The target is a winged helix-turn-helix domain-containing protein from Chloroflexota.

Target sequence: MVDKRRDSINEKKIMAQHPDPKKKGVRISQEKYDIMRAAILEALHEHPQLKFQELAKIVEEKLSGRFDGSILWYMTAVKLDMEVKKEIERVPGTRPHLLRLVKS

Starting antibody Fv, numbered sequentially along each chain: VH: QITLKESGPTLVKPTQTLTLTCTFSGFSFSTGKVIVSWIRQPPGKALEWLASIYWQGRKYNNPSLKSRLTVTKDTSKNQVVLTMTNMDPVDTATYYCARSRFKFLLTPNFDVWGQGTLVTVSS VL: DIQMTQSPSSLSTSVGDRVTITCRASQGISKFLAWYQQKPGKAPKLLIYAADKLESGVASRFSGSGSGTDFTFTISSLQPEDVATYFCQQYLREPPTFGQGTKLEIK

All structures and effects on binding are a prediction model's estimates, presumably reasonable but not measured.

## Candidate 1

VH Gln56His with VL Leu92Ala ranks far lower than the parent, the best design so far. VH Gln56 in CDR-H2 hydrogen-bonds to the backbone of target His45, while VL Leu92 in CDR-L3 rests against target Asp34 and Ile35. The candidate cannot be placed reliably. Alanine may be too short to replace leucine, but either substitution could be responsible.

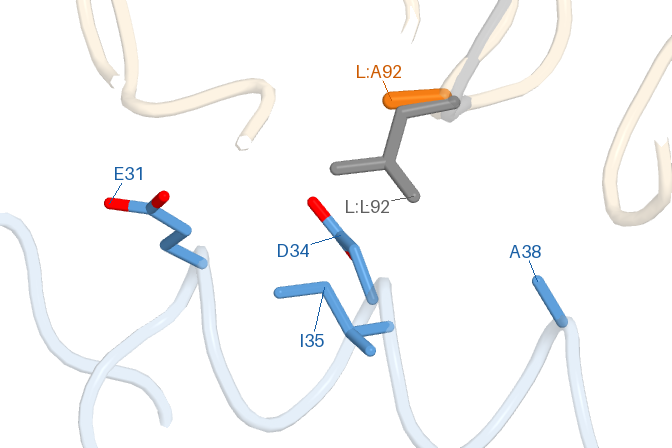
VL Leu92Ala overlaid on the parent's pose, with the old side chain gray, the new one orange and target Glu31, Asp34, Ile35 and Ala38 blue. Throughout, dashed lines are the polar contacts of just the one model drawn; the text goes by what most predictions agree on, which may be fewer bonds.

## Candidate 2

VH Tyr60Ile is predicted to bind much worse. This CDR-H2 tyrosine both lies against target His45 and hydrogen-bonds to it. Isoleucine has neither a ring nor a hydroxyl, which may be why no dependable binding mode emerges.

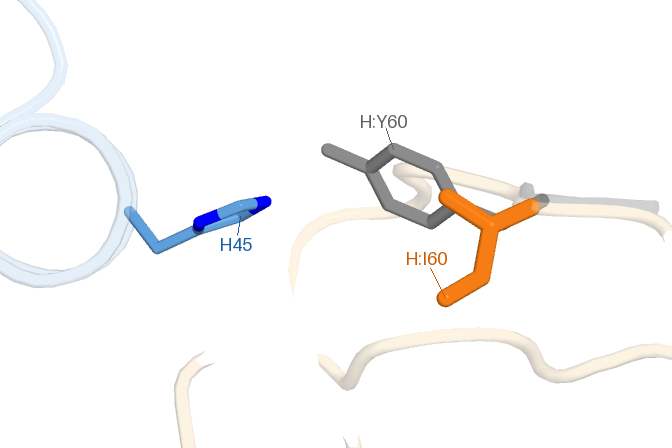
VH Tyr60Ile overlaid on the parent's pose beside target His45.

## Candidate 3

Together, VH Arg58Gln and VL Ser30Ile rank far worse. In the parent, VH Arg58 in CDR-H2 touches target His45, Leu101 and Ser104 and hydrogen-bonds to the Val102 backbone. VL Ser30 in CDR-L1 meets target Ile35 and bonds to Glu31 through its own backbone. The new arrangement is uncertain, and the two effects cannot be separated.

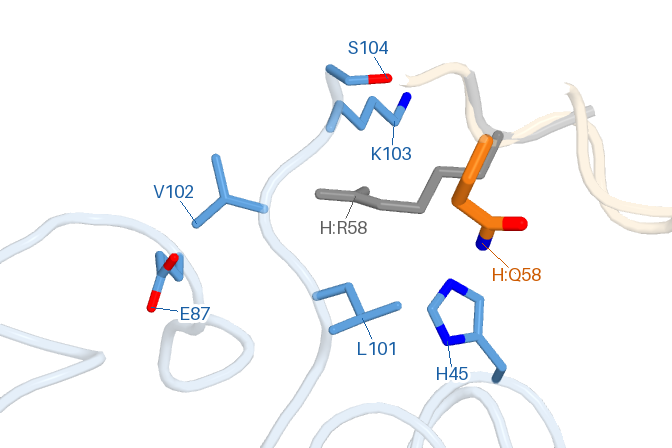
VH Arg58Gln overlaid on the parent's pose near target His45, Leu101, Val102 and Ser104.

## Candidate 4

With VH Tyr54Gln and Phe102His, the antibody is much less likely to bind, by the model. Both original rings contact target His45, and VH Phe102 in CDR-H3 also covers target Glu42 and Glu46. More polar replacements plausibly pack less well here, though there is no trustworthy pose to inspect.

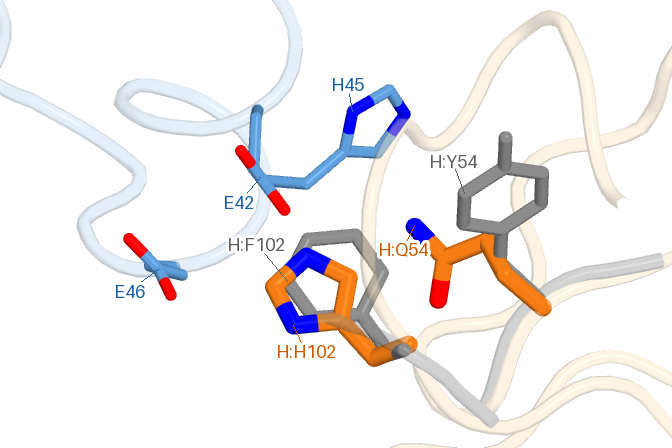
VH Tyr54Gln and Phe102His overlaid on the parent's pose with target Glu42, His45 and Glu46.

## Candidate 5

VH Lys33Gln with Tyr54Phe ranks far higher and becomes the parent. Little changes locally: VH position 33 in CDR-H1 still grazes target Glu46, and the ring at VH 54 still meets target His45. Elsewhere, VL Glu94 gains a salt bridge to target Arg37 while nearing the like-charged Glu87, VL Ser30 settles against target Glu31, and VH Phe104 leaves target Arg66. Neither substitution can be credited alone.

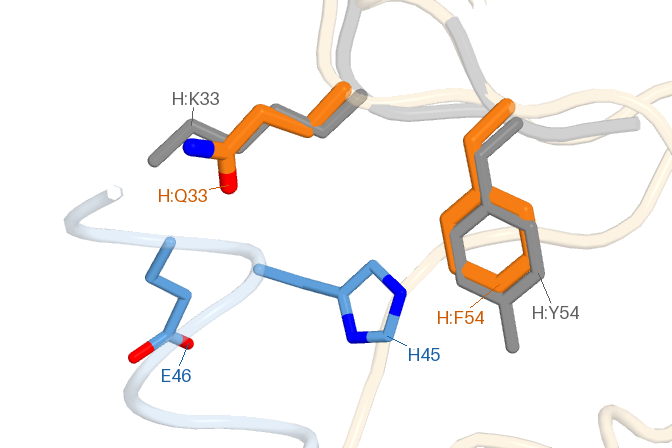
VH Lys33Gln and Tyr54Phe with target His45 and Glu46.

## Candidate 6

The model makes VL Leu92Lys far less likely to bind. Leucine offers a branched, nonpolar surface to target Asp34 and Ile35, and a flexible, charged lysine probably replaces it poorly. The complex is no longer predicted with confidence.

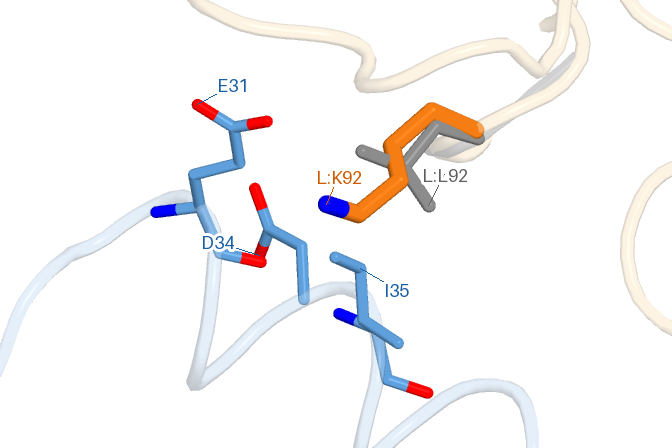
VL Leu92Lys overlaid on the parent's pose near target Glu31, Asp34 and Ile35.

## Candidate 7

VH Gln56Tyr ranks much worse. Glutamine's flexible amide reaches the backbone of target His45, and a bulky ring may be unable to reproduce that hydrogen bond. The candidate's placement is too doubtful to confirm this.

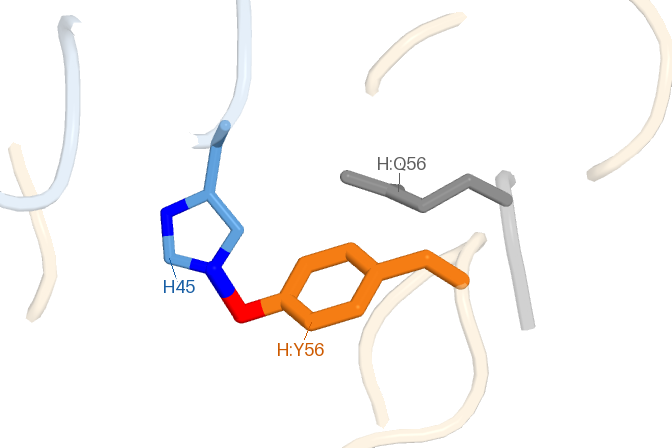
VH Gln56Tyr beside target His45.

## Candidate 8

Predicted binding is far worse with VH Trp55Thr. The broad CDR-H2 indole leans on target His45, whereas threonine makes no lasting contact. A new contact between VH Leu105 and target Ala39 apparently does not make up for the missing ring.

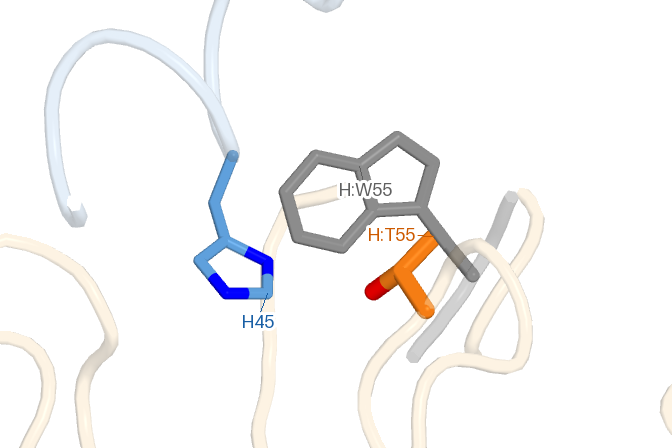
VH Trp55Thr beside target His45.

## Candidate 9

VL Ser30Lys ranks far below the parent. Serine sits against target Glu31 and Ile35, its backbone bonded to Glu31. Although lysine could in principle pair with that acid, no convincing complex results, suggesting that close fit matters more here than opposite charge.

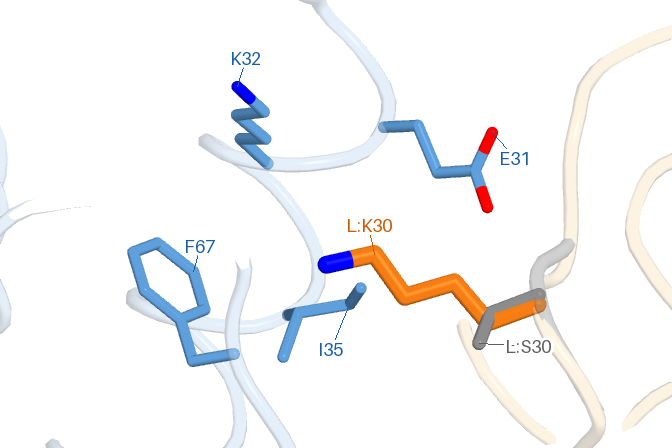
VL Ser30Lys overlaid on the parent's pose among target Glu31, Lys32, Ile35 and Phe67.

## Candidate 10

VH Phe54Tyr with Thr107Arg ranks about the same, so the parent stays. Either ring at VH 54 contacts target His45. In CDR-H3, the new arginine only brushes target Ala38, Leu41 and Glu42, where threonine has no consistent contact. Restoring tyrosine at no net cost hints that VH Lys33Gln matters in candidate 5, though the added arginine clouds the comparison.

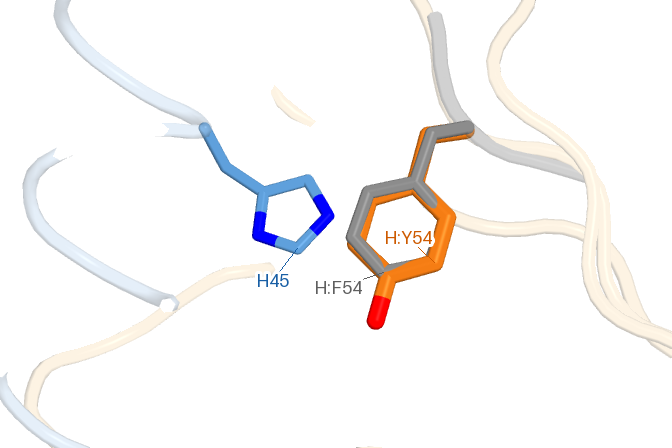
VH Phe54Tyr beside target His45.

## Candidate 11

VH Tyr60Phe is much less likely to bind, by the model. Only the hydroxyl is removed, yet both the hydrogen bond and the packing with target His45 disappear. Taken with the isoleucine result, this suggests that the hydroxyl holds the ring in place and that hydrophobic bulk is insufficient.

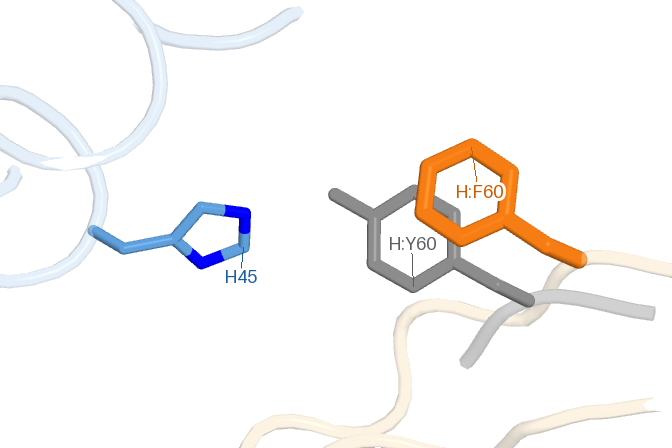
VH Tyr60Phe beside target His45.

## Candidate 12

VH Phe102Tyr leaves the ranking essentially unchanged and is not kept. The ring stays against target Glu42 and Glu46, loses its contact with His45 and adds a hydrogen bond to the Glu42 backbone. The gain and loss may roughly cancel.

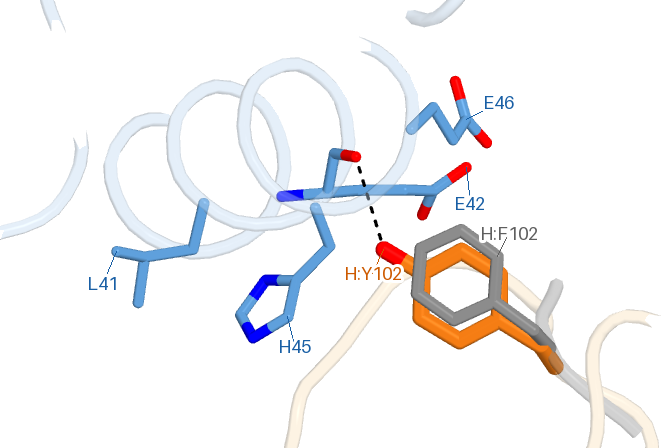
VH Phe102Tyr with target Leu41, Glu42, His45 and Glu46.

## Candidate 13

The pair VH Trp55Tyr and Phe102Leu is predicted to bind far worse. VH Tyr55 trades packing against target His45 for a hydrogen bond to its backbone. VH Leu102 keeps target Glu42 and His45 but loses Glu46, and the bridge from VL Glu94 to target Arg37 breaks. Candidate 8 makes the missing indole a plausible cause, although it is not isolated here.

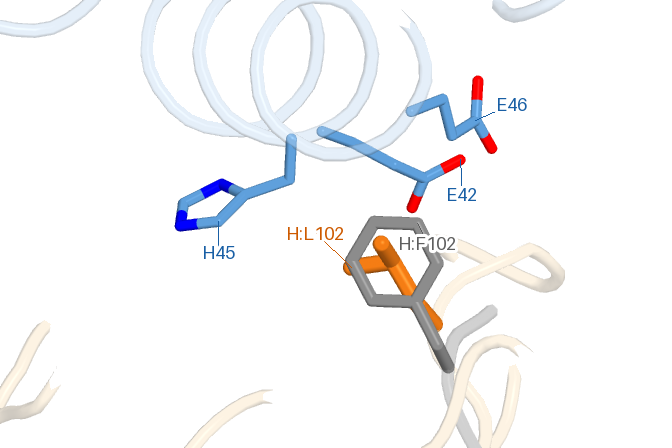
VH Phe102Leu with target Glu42, His45 and Glu46.

## Candidate 14

VL Arg93Asn ranks much lower. This CDR-L3 arginine lies along target Asp34 and forms a salt bridge with it, despite the nearby positive charge of target Arg37. The shorter, neutral asparagine hardly reaches either, and the binder shifts, suggesting that the bridge helps set its orientation.

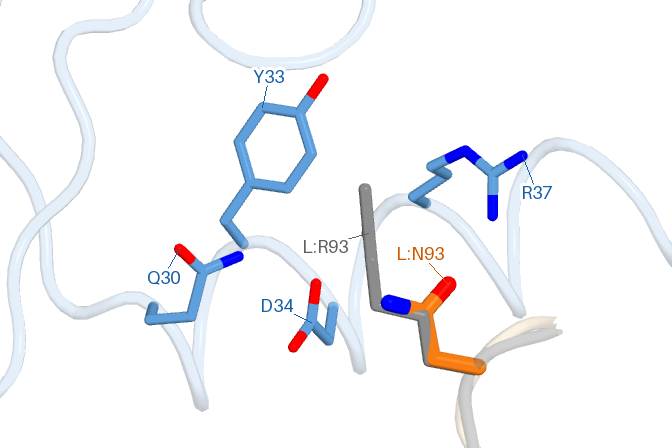
VL Arg93Asn with target Gln30, Tyr33, Asp34 and Arg37.

## Candidate 15

Combining VH Phe54Tyr, Arg58Ile, Thr107Arg and Pro108Leu ranks better, and all four carry forward. VH Tyr54 stays on target His45, while VH Ile58 gives up arginine's hydrogen bond and only skims target His45 and Leu101. VH Arg107 approaches the like-charged target Arg37, and VH 108 has no stable contact before or after. Candidate 10 points toward a role for VH 58 or 108, but the contacts do not explain the gain.

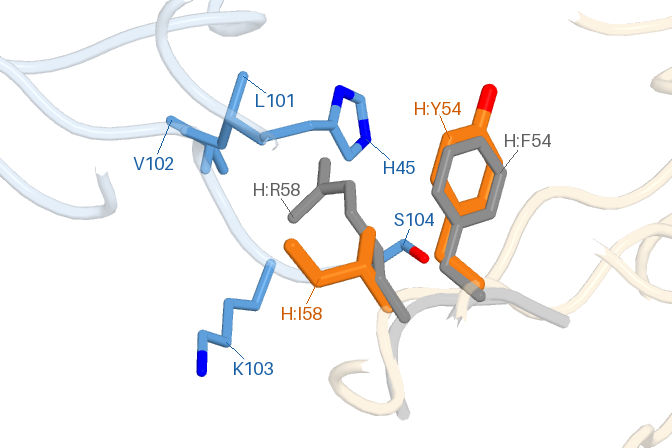
VH Arg58Ile and Phe54Tyr near target His45, Leu101, Val102 and Ser104.

## Candidate 16

VH Gln56Arg with VL Glu94Ile is predicted to bind worse. The arginine hydrogen-bonds to the backbones of target His45 and Glu46 and touches Pro48, but the isoleucine forfeits the salt bridge to target Arg37. Packing also lapses between VH Tyr60 and target His45, and between VH Leu105 and target Ala38. These losses seem to outweigh the additions.

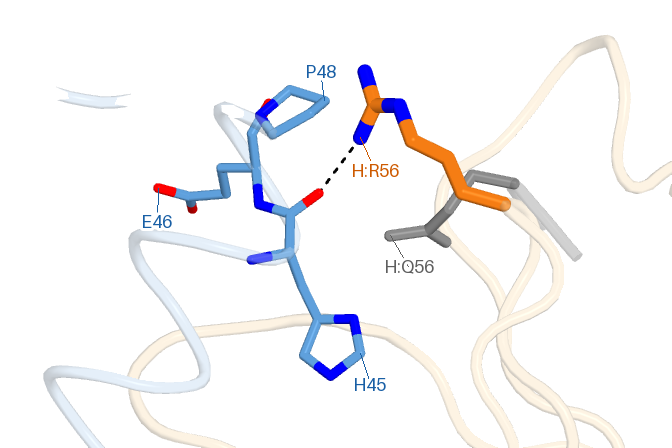
VH Gln56Arg with target His45, Glu46 and Pro48.

## Candidate 17

On its own, VH Phe102Leu ranks higher and gives the new parent. Leucine retains the contacts with target Glu42, His45 and Glu46, and neighbouring VH Lys103 gains a salt bridge to Glu46, perhaps because the smaller side chain leaves room. VL Phe32 replaces VL Ser30 against target Ile35. This further implicates VH Trp55Tyr in candidate 13, although the parents differ.

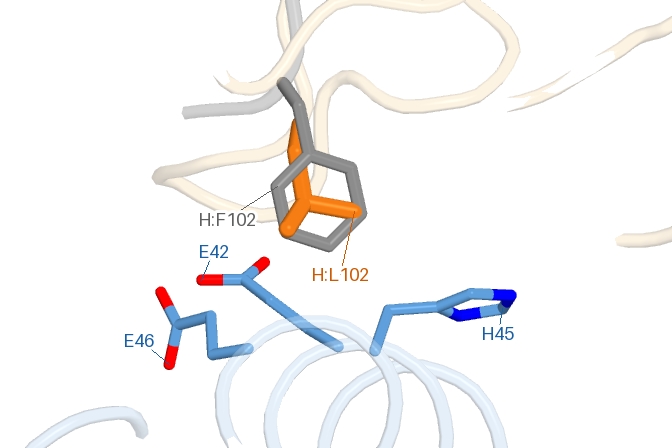
VH Phe102Leu with target Glu42, His45 and Glu46.

## Candidate 18

VH Trp55Thr with Tyr60Asn ranks far worse. Both rings lie against target His45 in the parent, and neither small polar replacement keeps hold of the target. The bridge from VH Lys103 to target Glu46 also goes, and new contacts from VH Gln33 and Ile58 appear not to compensate.

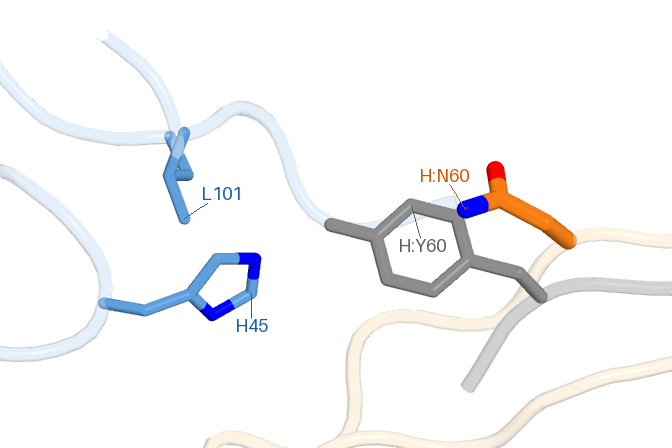
VH Tyr60Asn with target His45 and Leu101.

## What the predictions favor

Candidate 17 is the best overall, ranking far above the start with a confidently predicted interface. It carries VH Lys33Gln, Arg58Ile, Phe102Leu, Thr107Arg and Pro108Leu, with VL unchanged.

Final sequence: VH: QITLKESGPTLVKPTQTLTLTCTFSGFSFSTGQVIVSWIRQPPGKALEWLASIYWQGIKYNNPSLKSRLTVTKDTSKNQVVLTMTNMDPVDTATYYCARSRLKFLLRLNFDVWGQGTLVTVSS VL: DIQMTQSPSSLSTSVGDRVTITCRASQGISKFLAWYQQKPGKAPKLLIYAADKLESGVASRFSGSGSGTDFTFTISSLQPEDVATYFCQQYLREPPTFGQGTKLEIK

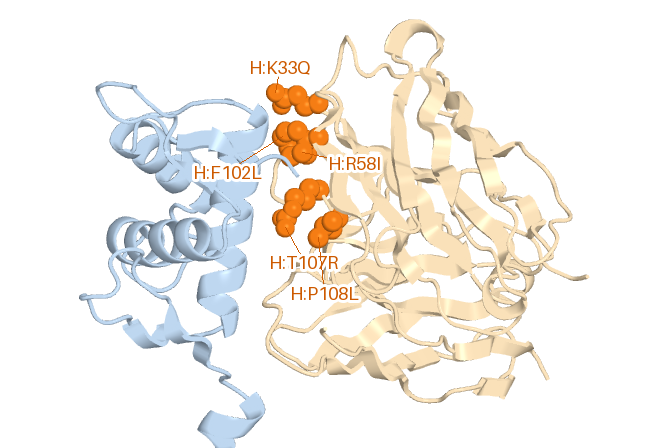
The final complex, with the target pale blue, the binder pale orange and side chains that differ from the start as orange spheres.

The predictions favor surrounding target His45 with CDR-H2: tyrosine or phenylalanine at VH 54, tryptophan at 55, glutamine at 56 and tyrosine, hydroxyl included, at 60. In CDR-H3, VH 102 accepts an aromatic ring but ranks best as leucine. VH Lys103 pairs with target Glu46, and the backbones of VH Phe104 and Leu105 hydrogen-bond to target Glu42.

On VL, the model prefers small Ser30 beside target Glu31, nonpolar Leu92 against target Asp34 and Ile35, and salt bridges from Arg93 to target Asp34 and from Glu94 to target Arg37.

The predictions argue against shrinking VH Trp55 or Tyr60, putting tyrosine at VH 56, placing lysine at VL 30 or 92, and neutralizing VL Arg93. They also suggest that extra hydrogen bonds are a poor exchange for existing packing and salt bridges.